The binder covered a strand-and-loop surface of a DUF551 domain-containing protein from Hyphomicrobiales, where valines, a leucine, a phenylalanine and a histidine lay among several aspartates.

Target sequence: MWNPIASAPSGPNLQLAVFDQDGVHVLVFPCRKEPMGWKNAATGARVDVHPTHWRPWDPDKSDWDPMQNSH

Starting nanobody (VHH): EVQLVESGGGLVQAGGSLRLSCAASGSTSGFLQMGWYRQAPGKQRVVVASISSEGRTLYSNSVKGRFTISRDNAKNTVYLQMNSLKPEDTAVYYCWLLTNRPSKYWGQGTQVTVSS

Modelled complex:
Amino acid sequence: MWNPIASAPSGPNLQLAVFDQDGVHVLVFPCRKEPMGWKNAATGARVDVHPTHWRPWDPDKSDWDPMQNSH
Amino acid sequence: EVQLVESGGGLVQAGGSLRLSCAASGSTSGFLQMGWYRQAPGKQRVVVASISSEGRTLYSNSVKGRFTISRDNAKNTVYLQMNSLKPEDTAVYYCWLLTNRPSKYWGQGTQVTVSS
Repeated sequence: MWNPIASAPSGPNLQLAVFDQDGVHVLVFPCRKEPMGWKNAATGARVDVHPTHWRPWDPDKSDWDPMQNSH
Repeated sequence: EVQLVESGGGLVQAGGSLRLSCAASGSTSGFLQMGWYRQAPGKQRVVVASISSEGRTLYSNSVKGRFTISRDNAKNTVYLQMNSLKPEDTAVYYCWLLTNRPSKYWGQGTQVTVSS
């Protein structure tokens, strides 16, 4: 389940996505909310994308299947 | 400012294999993620496999165990090894790149046709 980015919490690791006219573009690394944007929680590198949605990062569930989320 | 050049598509019999390549040229500083999408006729473009700059991978369930995404040491080229191909894998395969500015780049696509 994807949540609108405006509701993203500070603190926990999140999985981010960009929804646009081409589809759902999932970032496959954990991200963390920062005062000035986002960081890759695994590497510490700055992530300067404009995410539209988030969900909790699940380290045991690194798979992504857009077709199964509709069940 | 980034160009993606795909190669390796073609016609193959079911059960066969193909290896797709995608070379990125131009300004790739801030590289975050590369991957492959595919679009079958009359369907939406959907993700097949993705790989991050640190090597994390993600596969759609329809291709797990059959396809493998990898990067070479140049870090600007990504590959998709496609094994045990099925007619349902027939599609135009698009390379995709996400950079930190944030820019999304698509290749022109390469046709993969799997005959029974």

Nothing was measured in a laboratory: every structure and outcome was computed. Residues are numbered sequentially along each chain, not by an antibody scheme. All edits were made in the binder, each variant being built on and compared with the best design so far, called the reference.

With P102A present, the binder's hold on the target was predicted to loosen. Pro102 in CDR3 had rested against target Val49 and His50, and the alanine variant could not be placed with confidence. Proline may have supplied both a nonpolar surface and a stiffer loop.

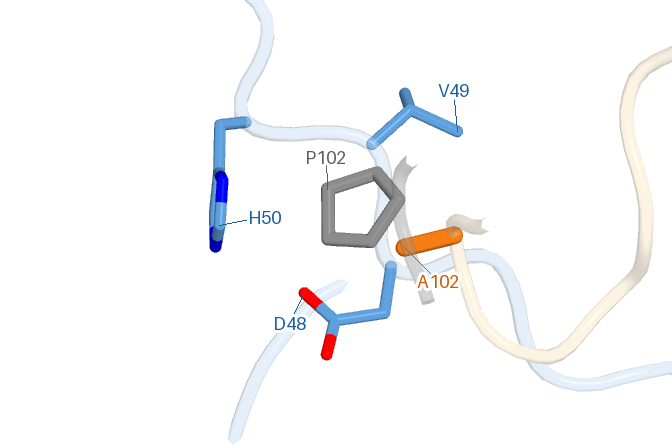
P102A beside target Asp48, Val49 and His50, with the old side chain gray, the new one orange and target residues blue. Here and below, any dashes link polar atoms that lie close in one sampled model; only those that persist from model to model count as bonds in the text.

Per the model, L32F, L98G and N100P together probably impaired recognition severely, leaving no reliable pose. Leu32 in CDR1 had contacted target Phe29. In CDR3, Leu98 had lain against target Leu27 and Val49, while Asn100 hydrogen-bonded to the backbone of target Arg46 and Asp48. Glycine offers no side chain for packing and proline no hydrogen-bond donor, so either could have contributed.

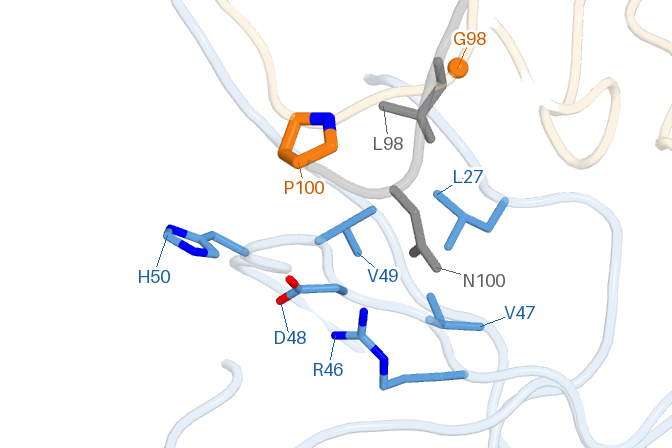
N100P and L98G near target Leu27, Arg46, Asp48 and Val49.

Binding was evaluated for L32F with R101S, which neither helped nor hurt in the prediction. Phe32 kept the contact with target Phe29 and reached Arg46 and Val47, but binder Asn100 lost its contacts with those last two residues. Arg101 in CDR3 had only grazed target Asp48, and serine made no lasting contact. The starting design remained the reference.

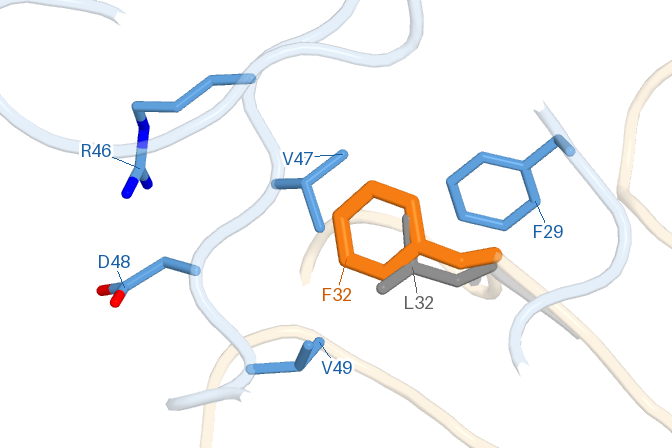
L32F near target Phe29, Arg46 and Val47.

The variant carrying Q33F, N100P and P102L was expected to bind far more weakly than the reference, and its position was uncertain. Gln33 in CDR1 had hydrogen-bonded to the backbone of target Val26 and Val28, which a phenylalanine side chain cannot do. The bonds from binder Asn100 and the ring of Pro102 were removed too, so no single cause could be assigned.

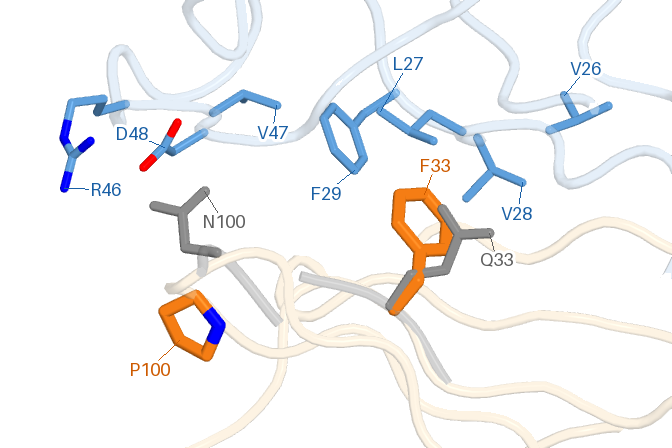
Q33F and N100P near target Val26, Val28, Arg46 and Asp48.

Our calculations indicated that L58F, Y59L and R101K were jointly neutral toward complex formation. Leu58 in CDR2 had packed against target Val28 and Trp64, whereas the larger phenylalanine only skimmed Val28 and Asp63. Positions 59 and 101 contributed little contact before or after. Binder Leu32 gained a contact with target Val47, perhaps offsetting the looser packing.

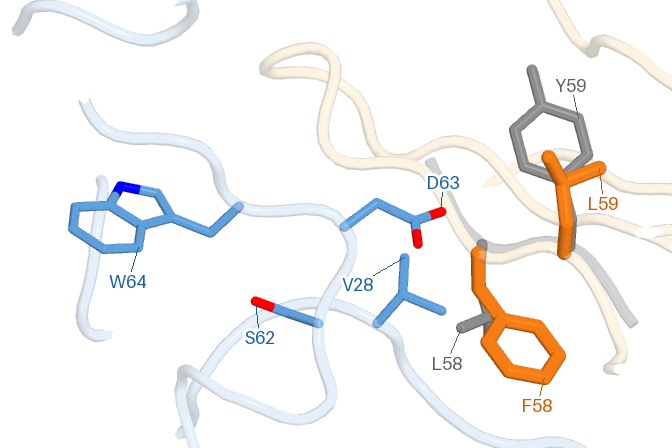
L58F and Y59L near target Val28, Asp63 and Trp64.

With L32V in place, the predicted hold on the target was unchanged. The shorter valine still reached target Phe29, although binder Leu98 lost contact with target Leu27. Position 32 appeared to accept nonpolar side chains of several sizes.

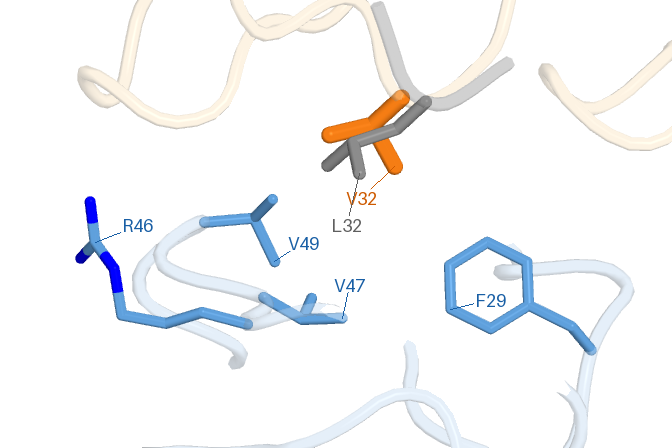
L32V near target Phe29, Val47 and Val49.

According to the model, Y59H with L98T probably weakened recognition greatly, and no dependable complex emerged. Binder Tyr59 had only brushed target Trp64, while Leu98 had sat against target Leu27 and Val49. A short, polar threonine would suit that nonpolar patch poorly, although the two edits were not separated.

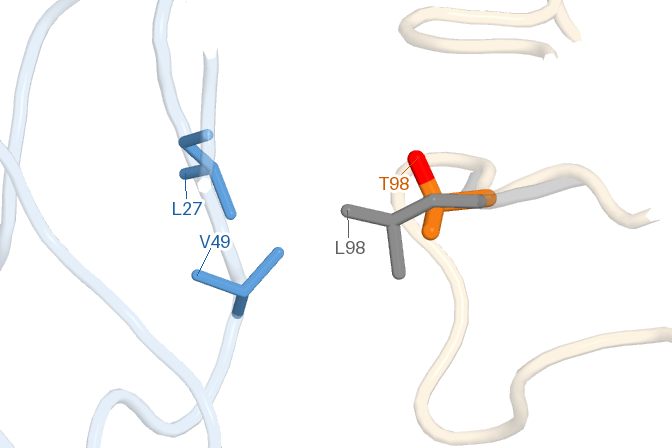
L98T near target Leu27 and Val49.

When L58G was evaluated, it helped predicted binding. Leucine's packing against target Val28 and Trp64 gave way to glancing contacts, and binder Leu98 and Asn100 each lost some packing. However, binder Tyr59 gained a backbone-to-backbone hydrogen bond with target Trp64. Removing the side chain may have let the two main chains approach, a reminder that a contacting side chain can also be an obstacle. This variant became the reference.

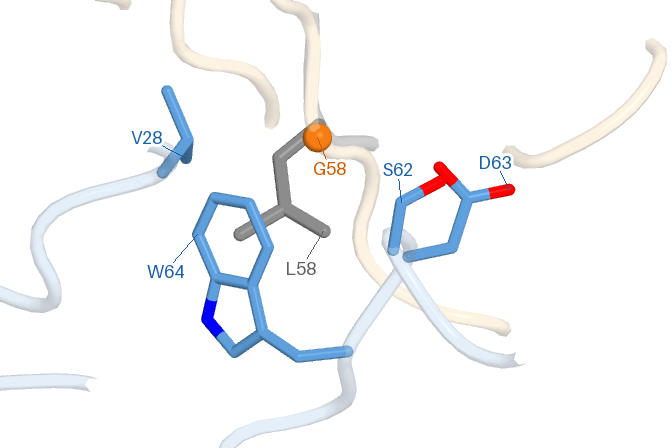
L58G near target Val28, Ser62, Asp63 and Trp64.

The K104D variant was computed to bind far more weakly than the reference, with no trustworthy pose. Lys104 in CDR3 had formed salt bridges with target Asp20 and Asp22. Aspartate reversed the charge beside these carboxylates, probably turning attraction into repulsion.

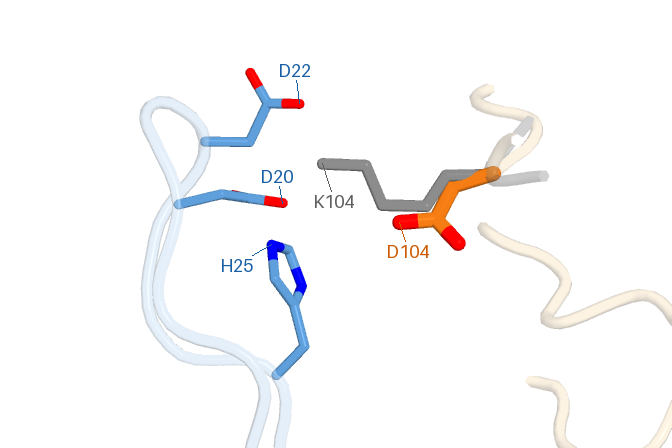
K104D near target Asp20, Asp22 and His25.

Calculations suggested that Y59I, L98A and R101N strongly disfavored complex formation, and the binder's placement was unresolved. In the reference, binder Tyr59 and Arg101 bonded through their backbones to target Trp64 and Asp48, interactions that need no particular side chain. The loss of Leu98's packing against target Val49 was therefore a plausible cause, though not an isolated one.

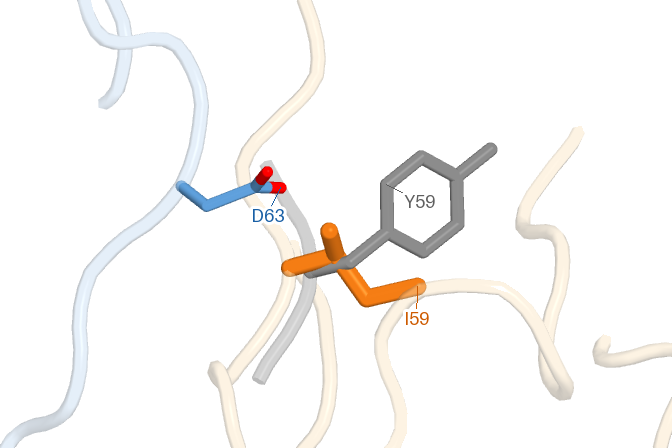
Y59I near target Asp63.

Given Q33Y, E54N and P102N, the binder's grip was predicted to loosen greatly, and the model found no convincing arrangement. Tyrosine was probably ill-shaped to reproduce Gln33's bonds to the backbone of target Val26 and Val28. The variant also altered Glu54 in CDR2, which had hydrogen-bonded to target Asn40 and leaned on Thr43, and gave up Pro102's nonpolar ring.

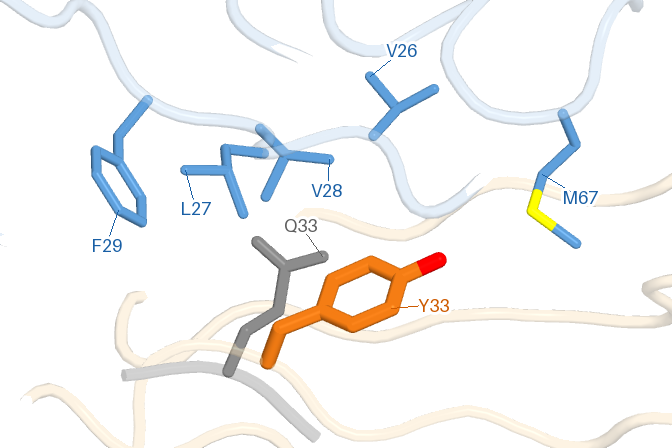
Q33Y near target Val26, Leu27, Val28 and Phe29.

Per the model, K104M probably left recognition intact. Methionine surrendered the salt bridges to target Asp20 and Asp22 but packed against Val18 and His25, while binder Asn100 regained contact with target Val47. Positive charge thus seemed dispensable if a flexible nonpolar chain took its place. The reference kept its lysine.

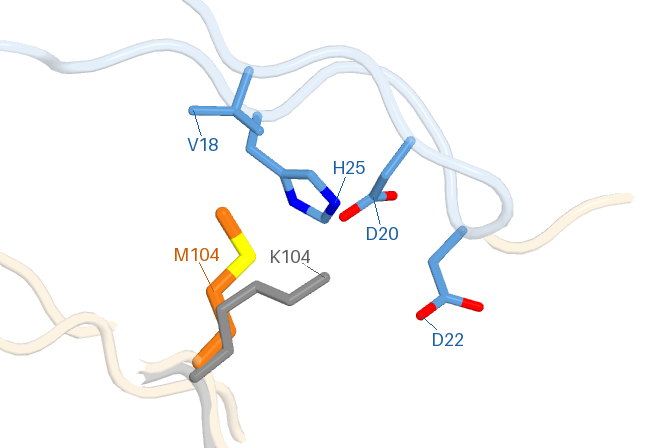
K104M near target Val18, Asp20, Asp22 and His25.

R101A was evaluated and made no clear difference to predicted binding. Binder Arg101's backbone hydrogen bond with target Asp48 faded to a light touch, and binder Asn100 picked up target Val47. As with the earlier serine and lysine, the arginine side chain appeared unnecessary.

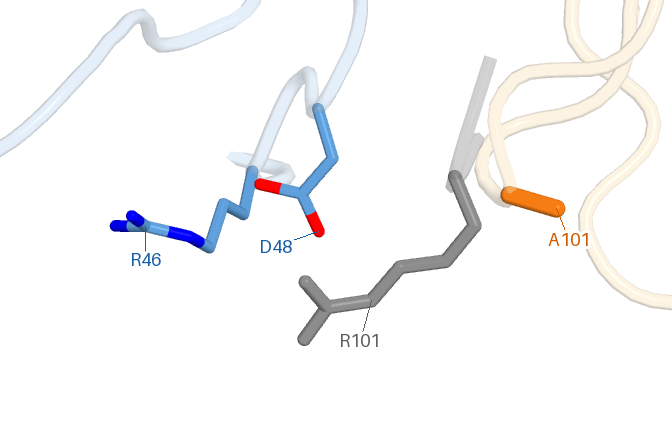
R101A near target Arg46 and Asp48.

A binder with S52T, Y59S and W96P was expected to bind more weakly than the reference. In CDR2, Thr52 preserved serine's contact with target Phe29, and Ser59 kept the backbone bond to Trp64 while adding one to Asp63. Pro96 in CDR3 abandoned tryptophan's packing against target His25. Binder Leu32 and Leu98 gained contacts, but Glu54 lost its bond to target Asn40, and Gln33 and Arg56 lost some packing. Proline may have distorted the base of CDR3.

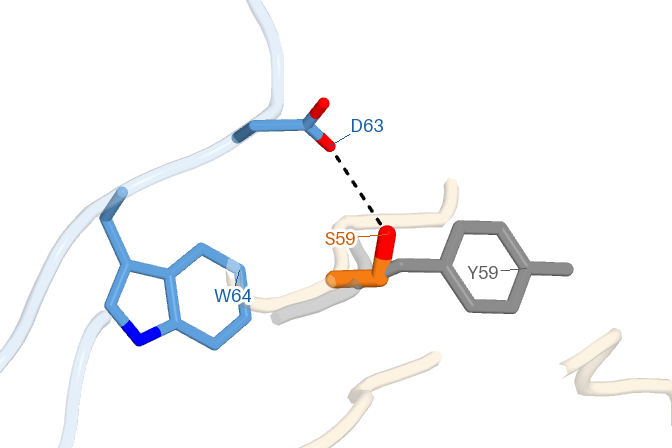
Y59S near target Asp63 and Trp64.

Our calculations indicated that S50V, G58E and Y59T, all in CDR2, disfavored the complex. Val50 and Glu58 both packed against target Val28 and Trp64, where serine and glycine had made only slight contact. Yet Thr59 lacked the backbone bond to Trp64, and binder Arg56 shifted from target Phe29 and Pro30 toward Val28 and Trp57. Restoring a side chain at position 58 may have pushed the main chains apart again.

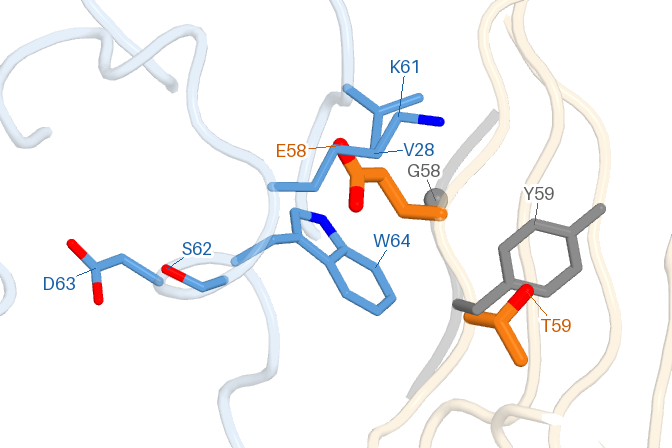
G58E and Y59T near target Val28, Asp63 and Trp64.

With T57E and K104Y present, the modelled hold loosened sharply, and no pose was credible. Thr57 in CDR2 had lain lightly against target Val28 and Ser62, and glutamate brought negative charge toward an already acidic surface. Tyrosine removed Lys104's salt bridges to target Asp20 and Asp22 and may have been too rigid to settle as methionine had. Either edit could have been responsible.

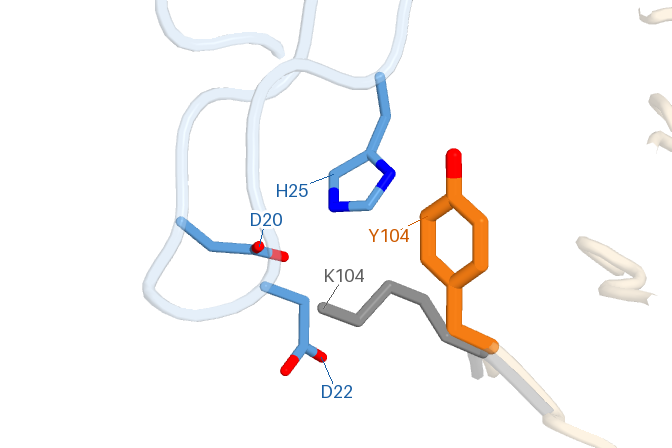
K104Y near target Asp20, Asp22 and His25.

In the model, S50L with W96Q probably enhanced recognition. Binder Ser50 had hardly reached target Val28, whereas leucine packed against both Val26 and Val28, a good match for its nonpolar chain. Gln96 replaced tryptophan's packing on target His25 with a hydrogen bond. The pair outweighed the loss of contacts between binder Tyr37 and target His25, and between binder Pro102 and target Val49. Both edits entered the reference.

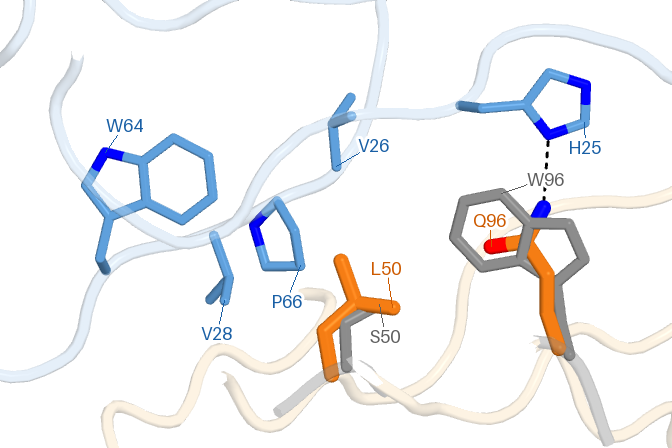
S50L and W96Q near target His25, Val26, Val28 and Trp64.

Binding was evaluated for T28I, which improved the prediction. Neither threonine nor isoleucine at this CDR1 position made a persistent contact with the target. A salt bridge appeared elsewhere, between binder Lys64 and target Asp65, but the contacts did not explain how the edit acted. It was carried forward.

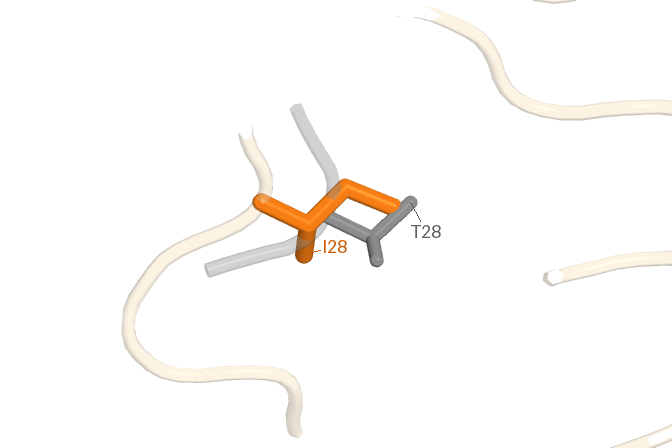
T28I, with no target residue close enough to be drawn.

The variant with T57I, T99S and K104M was predicted to bind more strongly than the reference. Position 57 still only grazed target Val28, as position 99 in CDR3 did Asp48 and Val49. Met104 again traded the salt bridges for packing against target Val18 and His25. In the framework, binder Tyr37 regained target His25 and bonded to the Val26 backbone, and binder Arg45 met target Asp22. Binder Gln96 and Lys64 lost their recently acquired bonds, and Ser52 left target Phe29. Since K104M alone had been neutral in an earlier reference, the gain could be credited only to the combination, which was retained.

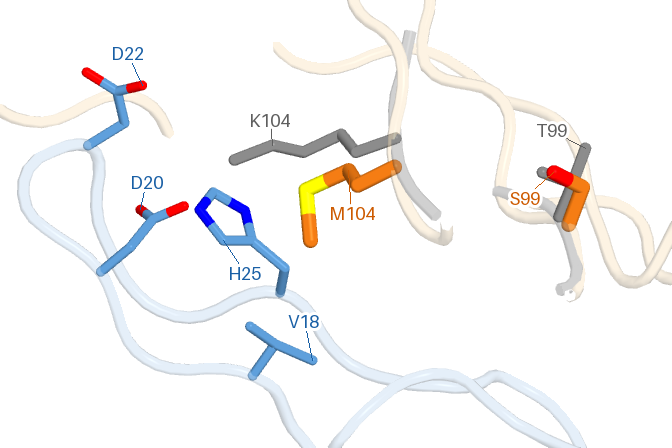
K104M and T99S, with target Val18, Asp20, Asp22 and His25.

This last variant was the best overall, carrying T28I, S50L, T57I, L58G, W96Q, T99S and K104M. It was predicted to bind far better than the starting design, with a confidently modelled interface.

Final sequence: EVQLVESGGGLVQAGGSLRLSCAASGSISGFLQMGWYRQAPGKQRVVVALISSEGRIGYSNSVKGRFTISRDNAKNTVYLQMNSLKPEDTAVYYCQLLSNRPSMYWGQGTQVTVSS

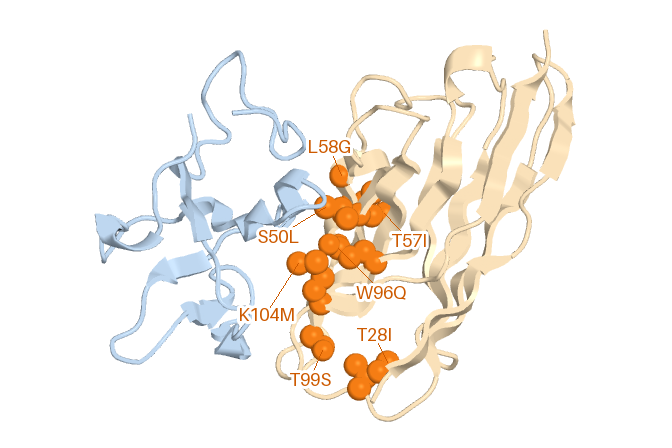
The final complex, with the target pale blue, the binder pale orange and side chains that differ from the start shown as orange spheres.

Taken together, the predictions favored nonpolar packing anchored by hydrogen bonds to the target's backbone. They favored a nonpolar residue at binder position 32 against target Phe29, leucine at 50 against Val26 and Val28, and leucine at 98 against Leu27. Binder Gln33 and Asn100 supplied amide side chains for the backbone of target Val26 and Val28, and of Arg46 and Asp48, respectively. Binder Glu54 bonded to target Asn40, and framework Tyr37, Trp106 and Arg45 covered target His25 and Asp22. Glycine was preferred at binder position 58, lysine or methionine suited 104, and 101 was permissive.

The clearest changes to avoid were negative charge at binder position 104, beside target Asp20 and Asp22, and alanine in place of Pro102. Aromatic residues at 33, proline at 96 or 100, and small residues at 98 also accompanied poorer predictions, although each was tested only alongside other edits.